Engineer: What is the target?

Analyst: It is the C-terminal domain-containing protein annotated as capsular polysaccharide assembling protein CapF, from Pseudomonadota. The sequence may cover just one domain.

Engineer: The target sequence is: MFEFDLMTKAKNWDVPYYIEPLVRHSDERGALFEAMRFTSQNIPTGGQVYVYTVEPGVRRGDHYHAKKMEWFSCVSGTVRLLMKTPQRDLVDEVLDSDAPKMVYAGPGTSHAVVNETGITAVVVAYASKEFDPSNPDTILEPAD

The starting design, a 65-residue minibinder, is: MRYVLIVLMPDGTLVVQLTEAPSEDDALEVFKDMLREEYPDLTDEEVEEEAEEYLEDGNLVIVRV

Predicted complex (target, then binder):
């Protein structure tokens, strides 16, 4: 039973992208959510977590990875997400931290975030491999 | 002031806690309360040591927003 349930519940990340709403909980400290659950979501370990800000008017990204998988969430403020799949399908989505989402960008899917608001936004991201300056696996490609 | 606490838990869960606090030091006290809930047998000294270790190892990030 457990082995069969694990196999049927494992996520398959062999897709160009995925966007999933996160559950936002209130507690006595404020609001809390679990951005990523590596084991239960079948997110490969051994990569790199990083946190960055997106200042008002800033656009970050406009690249894809040949092999890296990336997961990210806007955890404060709001950004506009742009993605372009290898099939040239376009995604244009609002990532509002009051209704947080987890975004997956698979290999070949170019992605960018744009802060069109007046308030600094914060993004947490996980890449499936650590950055290697001798082989960065990053290809410039506008996401629109 | 508003803060985002980003925590990598030992079980591989990436947790985000949003909170209001008068300072970053007070936001860190929110994290220490989270540690006390998770590990109710820790002494105050052990909570201080654990919180410092999270910061040093990069398993806790506090961002003012």
């Amino acid at each position: 039973m457990f082995e069969f349930d694990l196999m049927t519940k494992a996520k398959n990340w062999d897709v160009p992208y995925y966007i999933e709403p996160l559950v936002r909980h209130s507690d006595e400290r404020g609001a809390l959510f679990e951005a990523m659950r590596f084991t239960s979501q079948n997110i490969p370990t051994g990569g790199q977590v990083y946190v960055y800000t997106v200042e008002p008017g800033v656009r970050r990204g406009d690249h894809y990875h040949a092999k890296k998988m990336e997961w990210f969430s806007c955890v404060s403020g709001t950004v506009r997400l742009l993605m372009k799949t290898p099939q040239r399908d376009l995604v244009d989505e609002v990532l509002d931290s009051d209704a947080p989402k987890m975004v997956y960008a698979g290999p070949g899917t170019s992605h960018a975030v744009v802060n069109e608001t007046g308030i600094t936004a914060v993004v947490v991201a996980y890449a499936s491999k650590e950055f290697d300056p001798s082989n960065p696996d990053t290809i410039l490609e506008p996401a629109d | 002031m508003r803060y985002v606490l980003i925590v990598l838990m030992p079980d591989g869960t990436l947790v985000v806690q949003l909170t209001e606090a008068p300072s970053e030091d007070d936001a860190l006290e929110v994290f220490k309360d989270m540690l006390r809930e998770e590990y109710p047998d820790l002494t105050d000294e052990e909570v201080e040591e654990e919180a410092e270790e999270y910061l040093e190892d990069g398993n806790l990030v506090i961002v003012r927003v």

Where does it sit?

Analyst: Its second strand pairs with the target's strand running from Ala31 to Arg37. Its first strand lies against the neighbouring target sheet, and its first helix approaches the target's Arg29 loop. All structures and outcomes here are computed, so read every effect on binding as a prediction rather than a measurement.

Engineer: The first trial is V16R. Binder Val16, in the second strand, makes a backbone hydrogen bond with target Phe33 and rests against Phe33 and Val75. How does the variant's affinity compare with the starting design's?

Analyst: It is predicted to fall far short, and no reliable bound arrangement emerges. A long, charged side chain probably cannot be accommodated among these nonpolar neighbours.

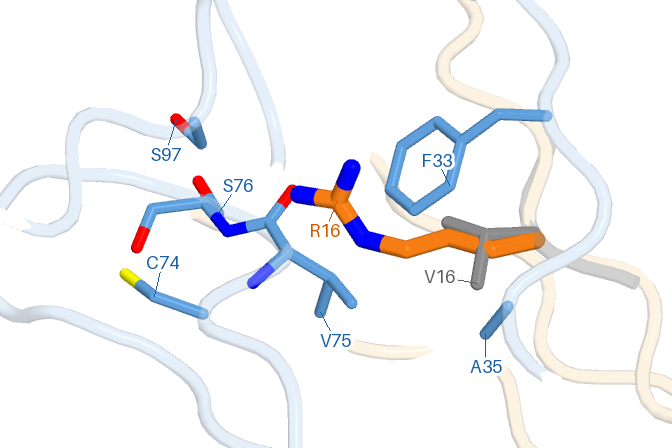
V16R laid onto the earlier design's pose near target Phe33 and Val75, with the old side chain gray, the new one orange and target residues blue. In every panel, a dashed line is a polar contact in that particular model; the description keeps to bonds found in a majority of the models.

Engineer: Binder Val4, in the first strand, leans on target Val75. Is V4P worth synthesizing for tighter binding?

Analyst: No, it is predicted to bind worse. Proline only grazes target Ser76. Binder Val63 gains contact with target Val122, but binder Leu14 loses target Val124, and binder Gln17 and Met34 stop resting against target Arg29. Proline lacks a backbone NH and may distort the strand.

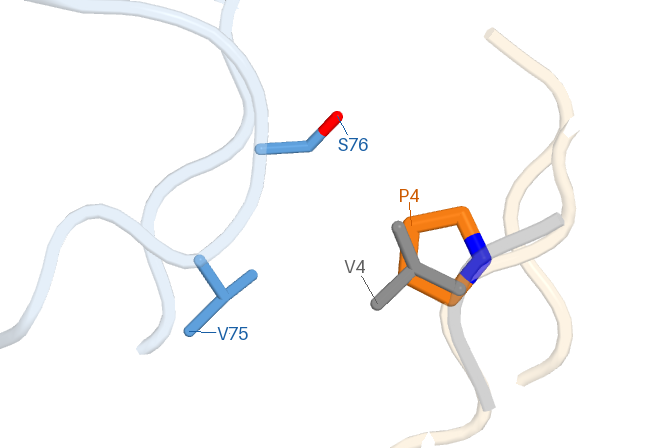
V4P beside target Val75 and Ser76.

Engineer: Binder Thr13, in the second strand, touches target Glu34. What is the effect of T13R?

Analyst: Positive, as modelled. Arginine lies against target Glu34 and Arg37 and forms a salt bridge with Glu34. Its reach and complementary charge likely explain the gain. T13R is carried forward as the running best.

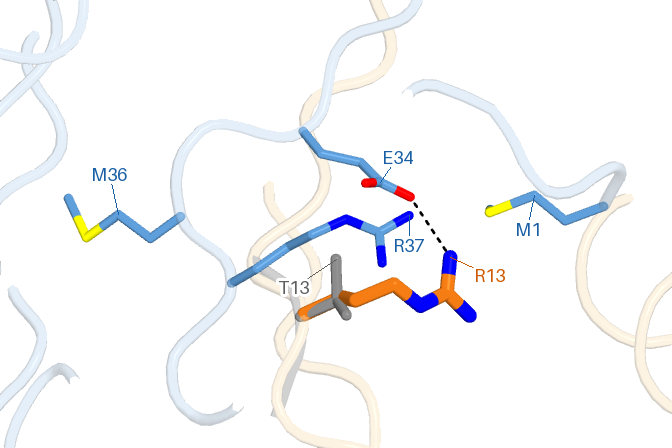
T13R with target Glu34, Met36 and Arg37.

Engineer: Binder Val65, at the chain's end, only brushes target Ser76 and Val122 in the running best. Briefly: V65N and binding?

Analyst: Essentially no predicted effect. Asparagine hydrogen-bonds to target Ser76 and the backbone of Thr120, and touches Val122. At an exposed terminus, such bonds may merely replace bonds to water. Val65 stays.

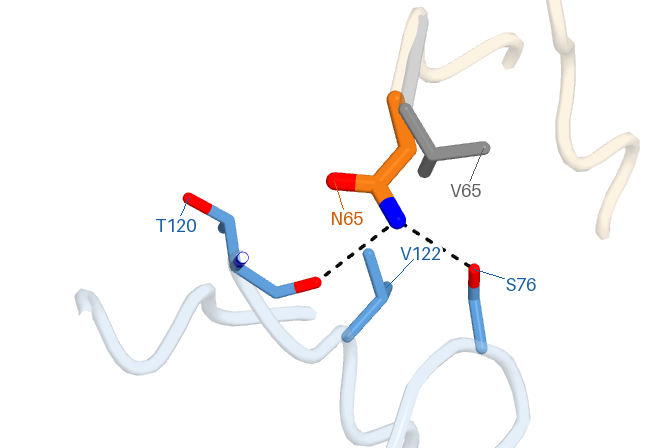
V65N near target Ser76, Thr120 and Val122.

Engineer: Binder Thr19, in the second strand, hydrogen-bonds to the backbone of target Arg29. How does T19V alter recognition?

Analyst: Predicted recognition worsens greatly. Valine makes only glancing contact with target Arg29, and the hydrogen bond is gone. Since valine is nearly threonine's shape, the missing hydroxyl is the likely cause.

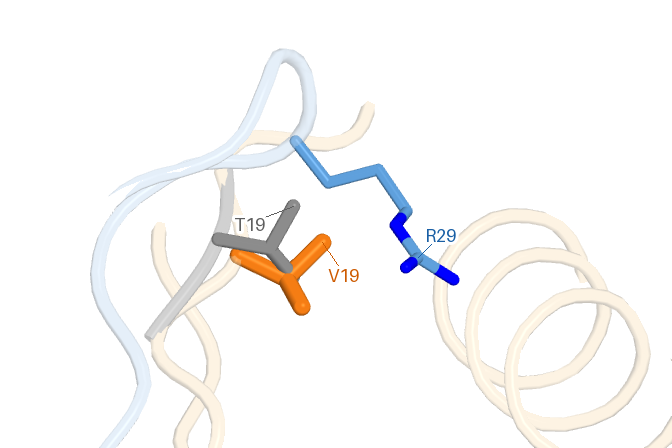
V65 is not shown in this close-up of T19V beside target Arg29.

Engineer: Back at the lightly engaged binder Val65, describe how V65P binds compared with the running best.

Analyst: It is expected to bind about the same. Proline settles against target Val122. With valine, asparagine and proline all comparable, this terminus seems to contribute little, and the change is not kept.

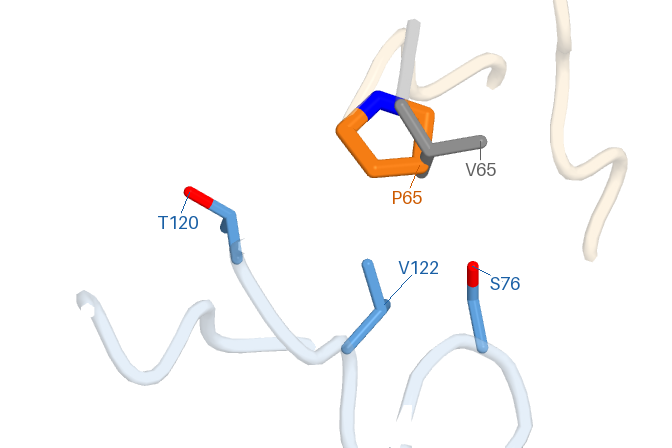
V65P near target Ser76, Thr120 and Val122.

Engineer: Binder Asp33, in the first helix, just skims target Arg29. How does D33E compare in affinity with the running best?

Analyst: The prediction matches it closely. Glutamate keeps the negative charge and still only skims target Arg29, so its extra length apparently buys nothing. Asp33 remains.

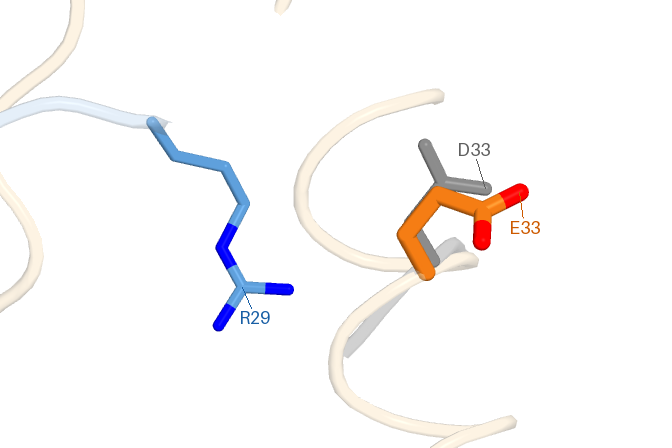
D33E beside target Arg29.

Engineer: Binder Val16 again sits against target Phe33 and Val75. Is V16M worth making for tighter binding?

Analyst: No, predicted binding is much worse. Methionine keeps the backbone bond and both contacts, and also reaches target Ala35 and Val124. Binder Leu8, Val63 and Val65 pick up target Phe38, Val51 and Val122 respectively, while binder Leu14 loses target Val124. The added contacts do not explain the drop. Taken with arginine, it suggests that this space suits a compact, strand-favoring side chain.

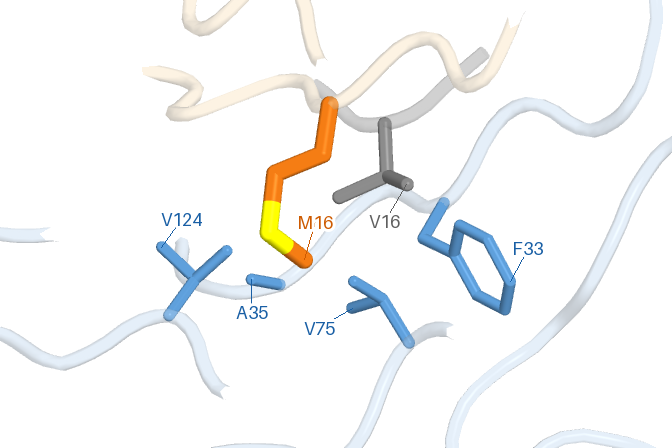
V16M among target Phe33, Ala35, Val75 and Val124.

Engineer: Binder Val15, in the second strand, lies against target Leu32. What is the effect of V15I?

Analyst: Neutral, by prediction. Isoleucine touches the same target leucine. Both side chains are nonpolar and branch next to the backbone, so they probably do the same job. Val15 is retained.

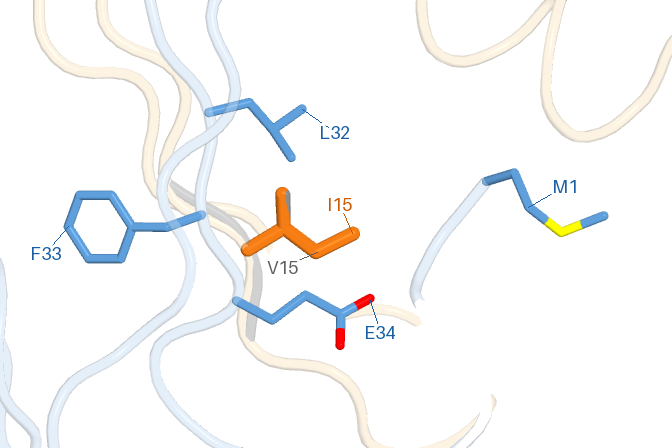
V15I with target Leu32, Phe33 and Glu34.

Engineer: Binder Gln17, in the same strand, hydrogen-bonds to the backbone of target Ala31 and touches Leu32. Briefly: Q17Y and binding?

Analyst: It impairs predicted binding. Tyrosine keeps the contact with target Leu32 but loses the hydrogen bond. Its rigid ring probably cannot put a polar group where glutamine's amide goes.

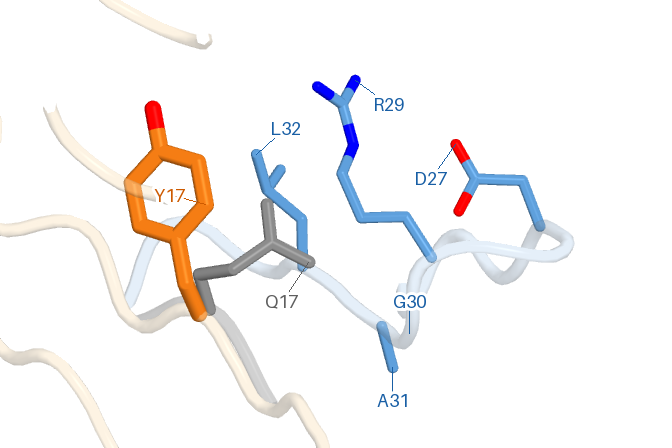
Q17Y near target Arg29, Ala31 and Leu32.

Engineer: Binder Arg13 lies along target Glu34 and Arg37, with a salt bridge to Glu34. How does R13E alter recognition?

Analyst: Modelled recognition becomes far worse. Glutamate touches target Arg37 and forms a salt bridge with it, but brings its negative charge close to target Glu34. Binder Ile6 also loses target Val124. Repulsion and the loss of the original bridge likely outweigh the new pairing.

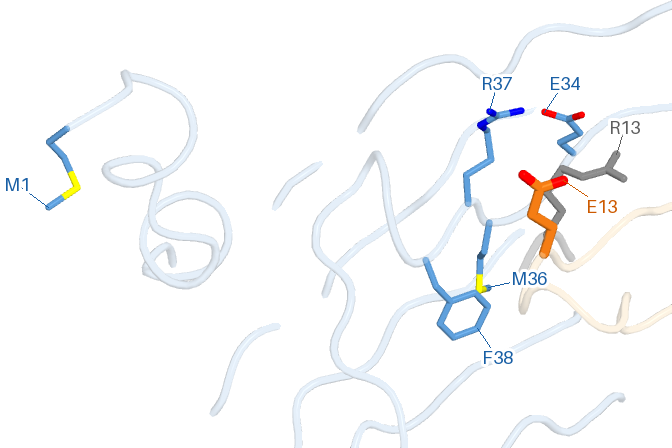
R13E with target Glu34 and Arg37.

Engineer: Binder Ile6, in the first strand, nestles against target Val51 and Val124. Describe how I6K binds compared with the running best.

Analyst: It is predicted to bind far more weakly, and the complex has no dependable placement, so there are no new contacts to trust. Burying lysine's charge among valines would probably be costly.

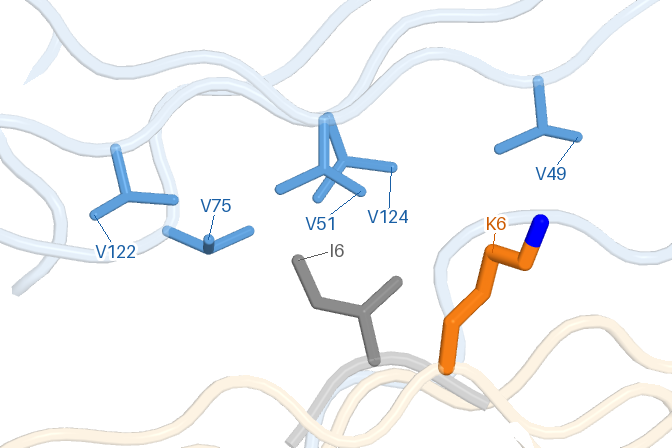
I6K near target Val49, Val51, Val75, Val122 and Val124.

Engineer: Binder Leu14, in the second strand, makes backbone hydrogen bonds with target Ala35 and Met36, and touches Met36, Val49 and Val124. How does L14Y compare in affinity?

Analyst: It falls well below the running best in the prediction. Tyrosine keeps the backbone bonds and contacts with target Met36 and Val49, but trades Val124 for Phe38. Binder Ile6, Val16 and Leu18 lose target Val124, Val75 and Ala31 respectively. Binder Arg2 gains a hydrogen bond to target Ser76, and binder Val4 and Ile6 now meet target Val51 and Val49. This reshuffling suggests that the bulky ring pushes the surfaces out of their close fit.

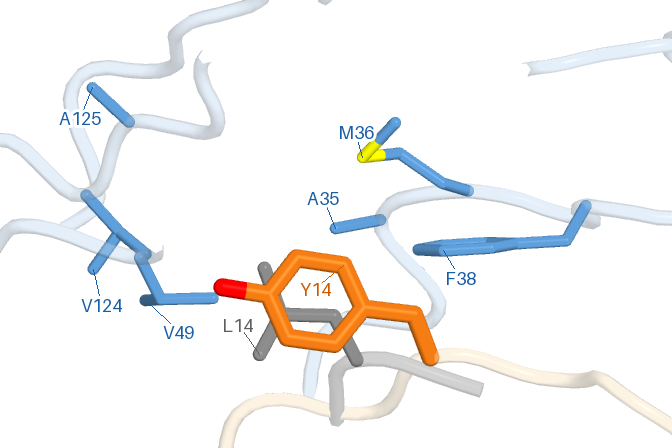
L14Y among target Met36, Phe38, Val49 and Val124.

Engineer: Returning to binder Arg13 and its salt bridge with target Glu34, is R13H worth synthesizing?

Analyst: No, it is expected to bind much worse. Histidine touches and hydrogen-bonds to target Arg37 but leaves Glu34, while binder Val65 gains contact with target Val122. Histidine is shorter and mostly uncharged. Of the residues tried here, only arginine bridges to target Glu34, which probably accounts for its advantage.

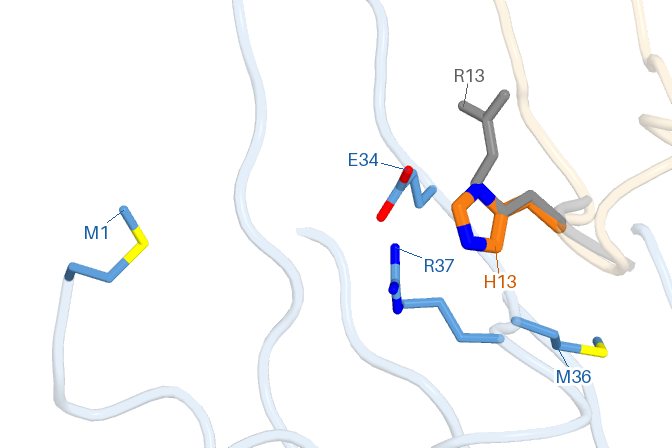
R13H with target Glu34 and Arg37.

Engineer: Binder Thr19 still has its hydrogen bond to the backbone of target Arg29. What is the effect of T19P?

Analyst: Negative, as computed. Proline only brushes target Arg29 and Gly30. Binder Leu18 gains target Phe33, but binder Arg13 no longer lies snugly against target Glu34, and binder Gln17 loses its bond to target Ala31. Like valine, proline lacks the hydroxyl, a likely shared cause. The contacts do not explain why its predicted loss is the smaller one.

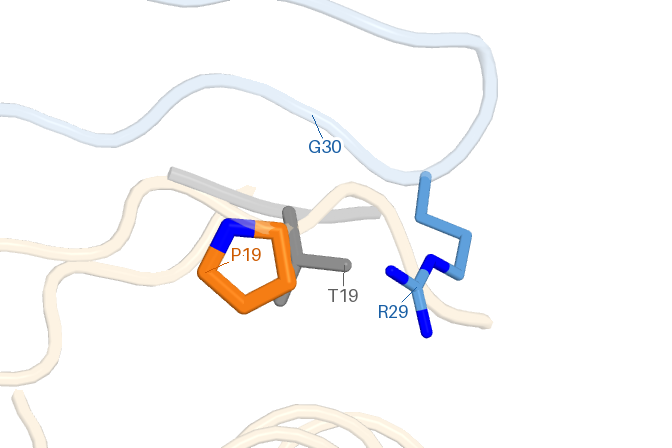
T19P beside target Arg29 and Gly30.

Engineer: Binder Leu18, in the second strand, touches target Ala31 and shares a backbone hydrogen bond with it. Briefly: L18Q and binding?

Analyst: It greatly improves predicted binding. Glutamine keeps the backbone bond, lies against target Phe33, and hydrogen-bonds to target Arg24 and the backbones of Val75 and Ser97. Binder Val4 also gains target Val122. An amide can both donate and accept hydrogen bonds, so it likely satisfies polar groups that leucine cannot. L18Q joins the running best.

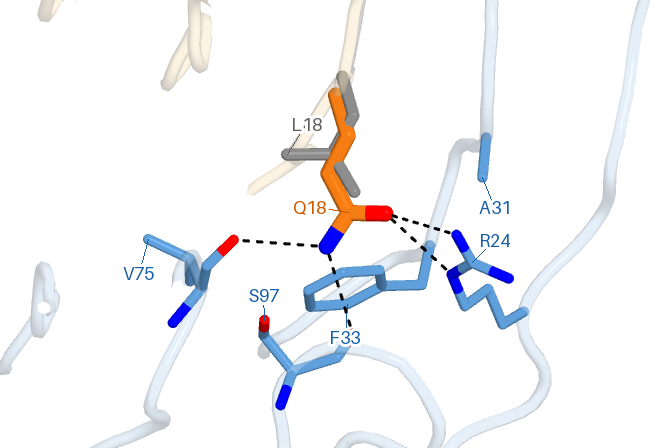
L18Q among target Arg24, Ala31, Phe33, Val75 and Ser97.

Engineer: Which design is best overall?

Analyst: T13R/L18Q, which is predicted to bind far better than the starting design and has a confidently modelled interface. Its sequence is: MRYVLIVLMPDGRLVVQQTEAPSEDDALEVFKDMLREEYPDLTDEEVEEEAEEYLEDGNLVIVRV

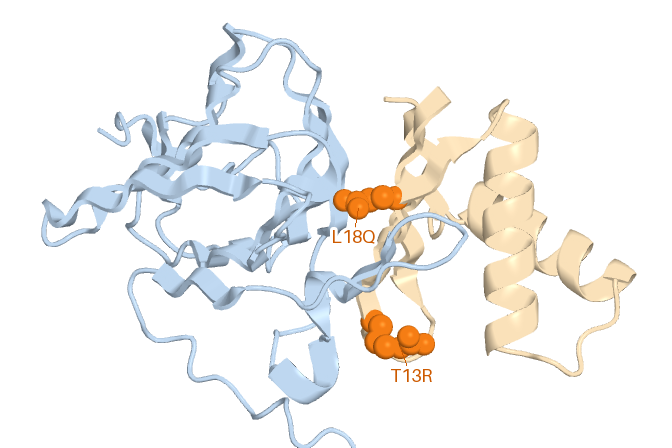
The whole final complex, with the target pale blue, the binder pale orange and the changed side chains, Arg13 and Gln18, as orange spheres.

Engineer: What does this target want from a binder?

Analyst: The predictions favor a strand that pairs with the target's backbone, through binder positions 12, 14, 16 and 18, over a closely fitted nonpolar core. That core uses binder Val4, Ile6, Leu14 and Val16 against target Phe33, Met36 and the sheet's valines.

Around it, they favor well-placed polar side chains on the binder: arginine at 13 for target Glu34, glutamine at 17 for the target's Ala31 backbone, glutamine at 18 for target Arg24 and nearby backbone groups, and threonine at 19 for the target's Arg29 backbone. Binder positions 15, 33 and 65 tolerate the changes tried without a predicted gain.

They argue against charge at binder positions 6 and 16, larger side chains at 14 and 16, proline at 4 or 19, glutamate or histidine at 13, and giving up the hydrogen bonds at 17 and 19.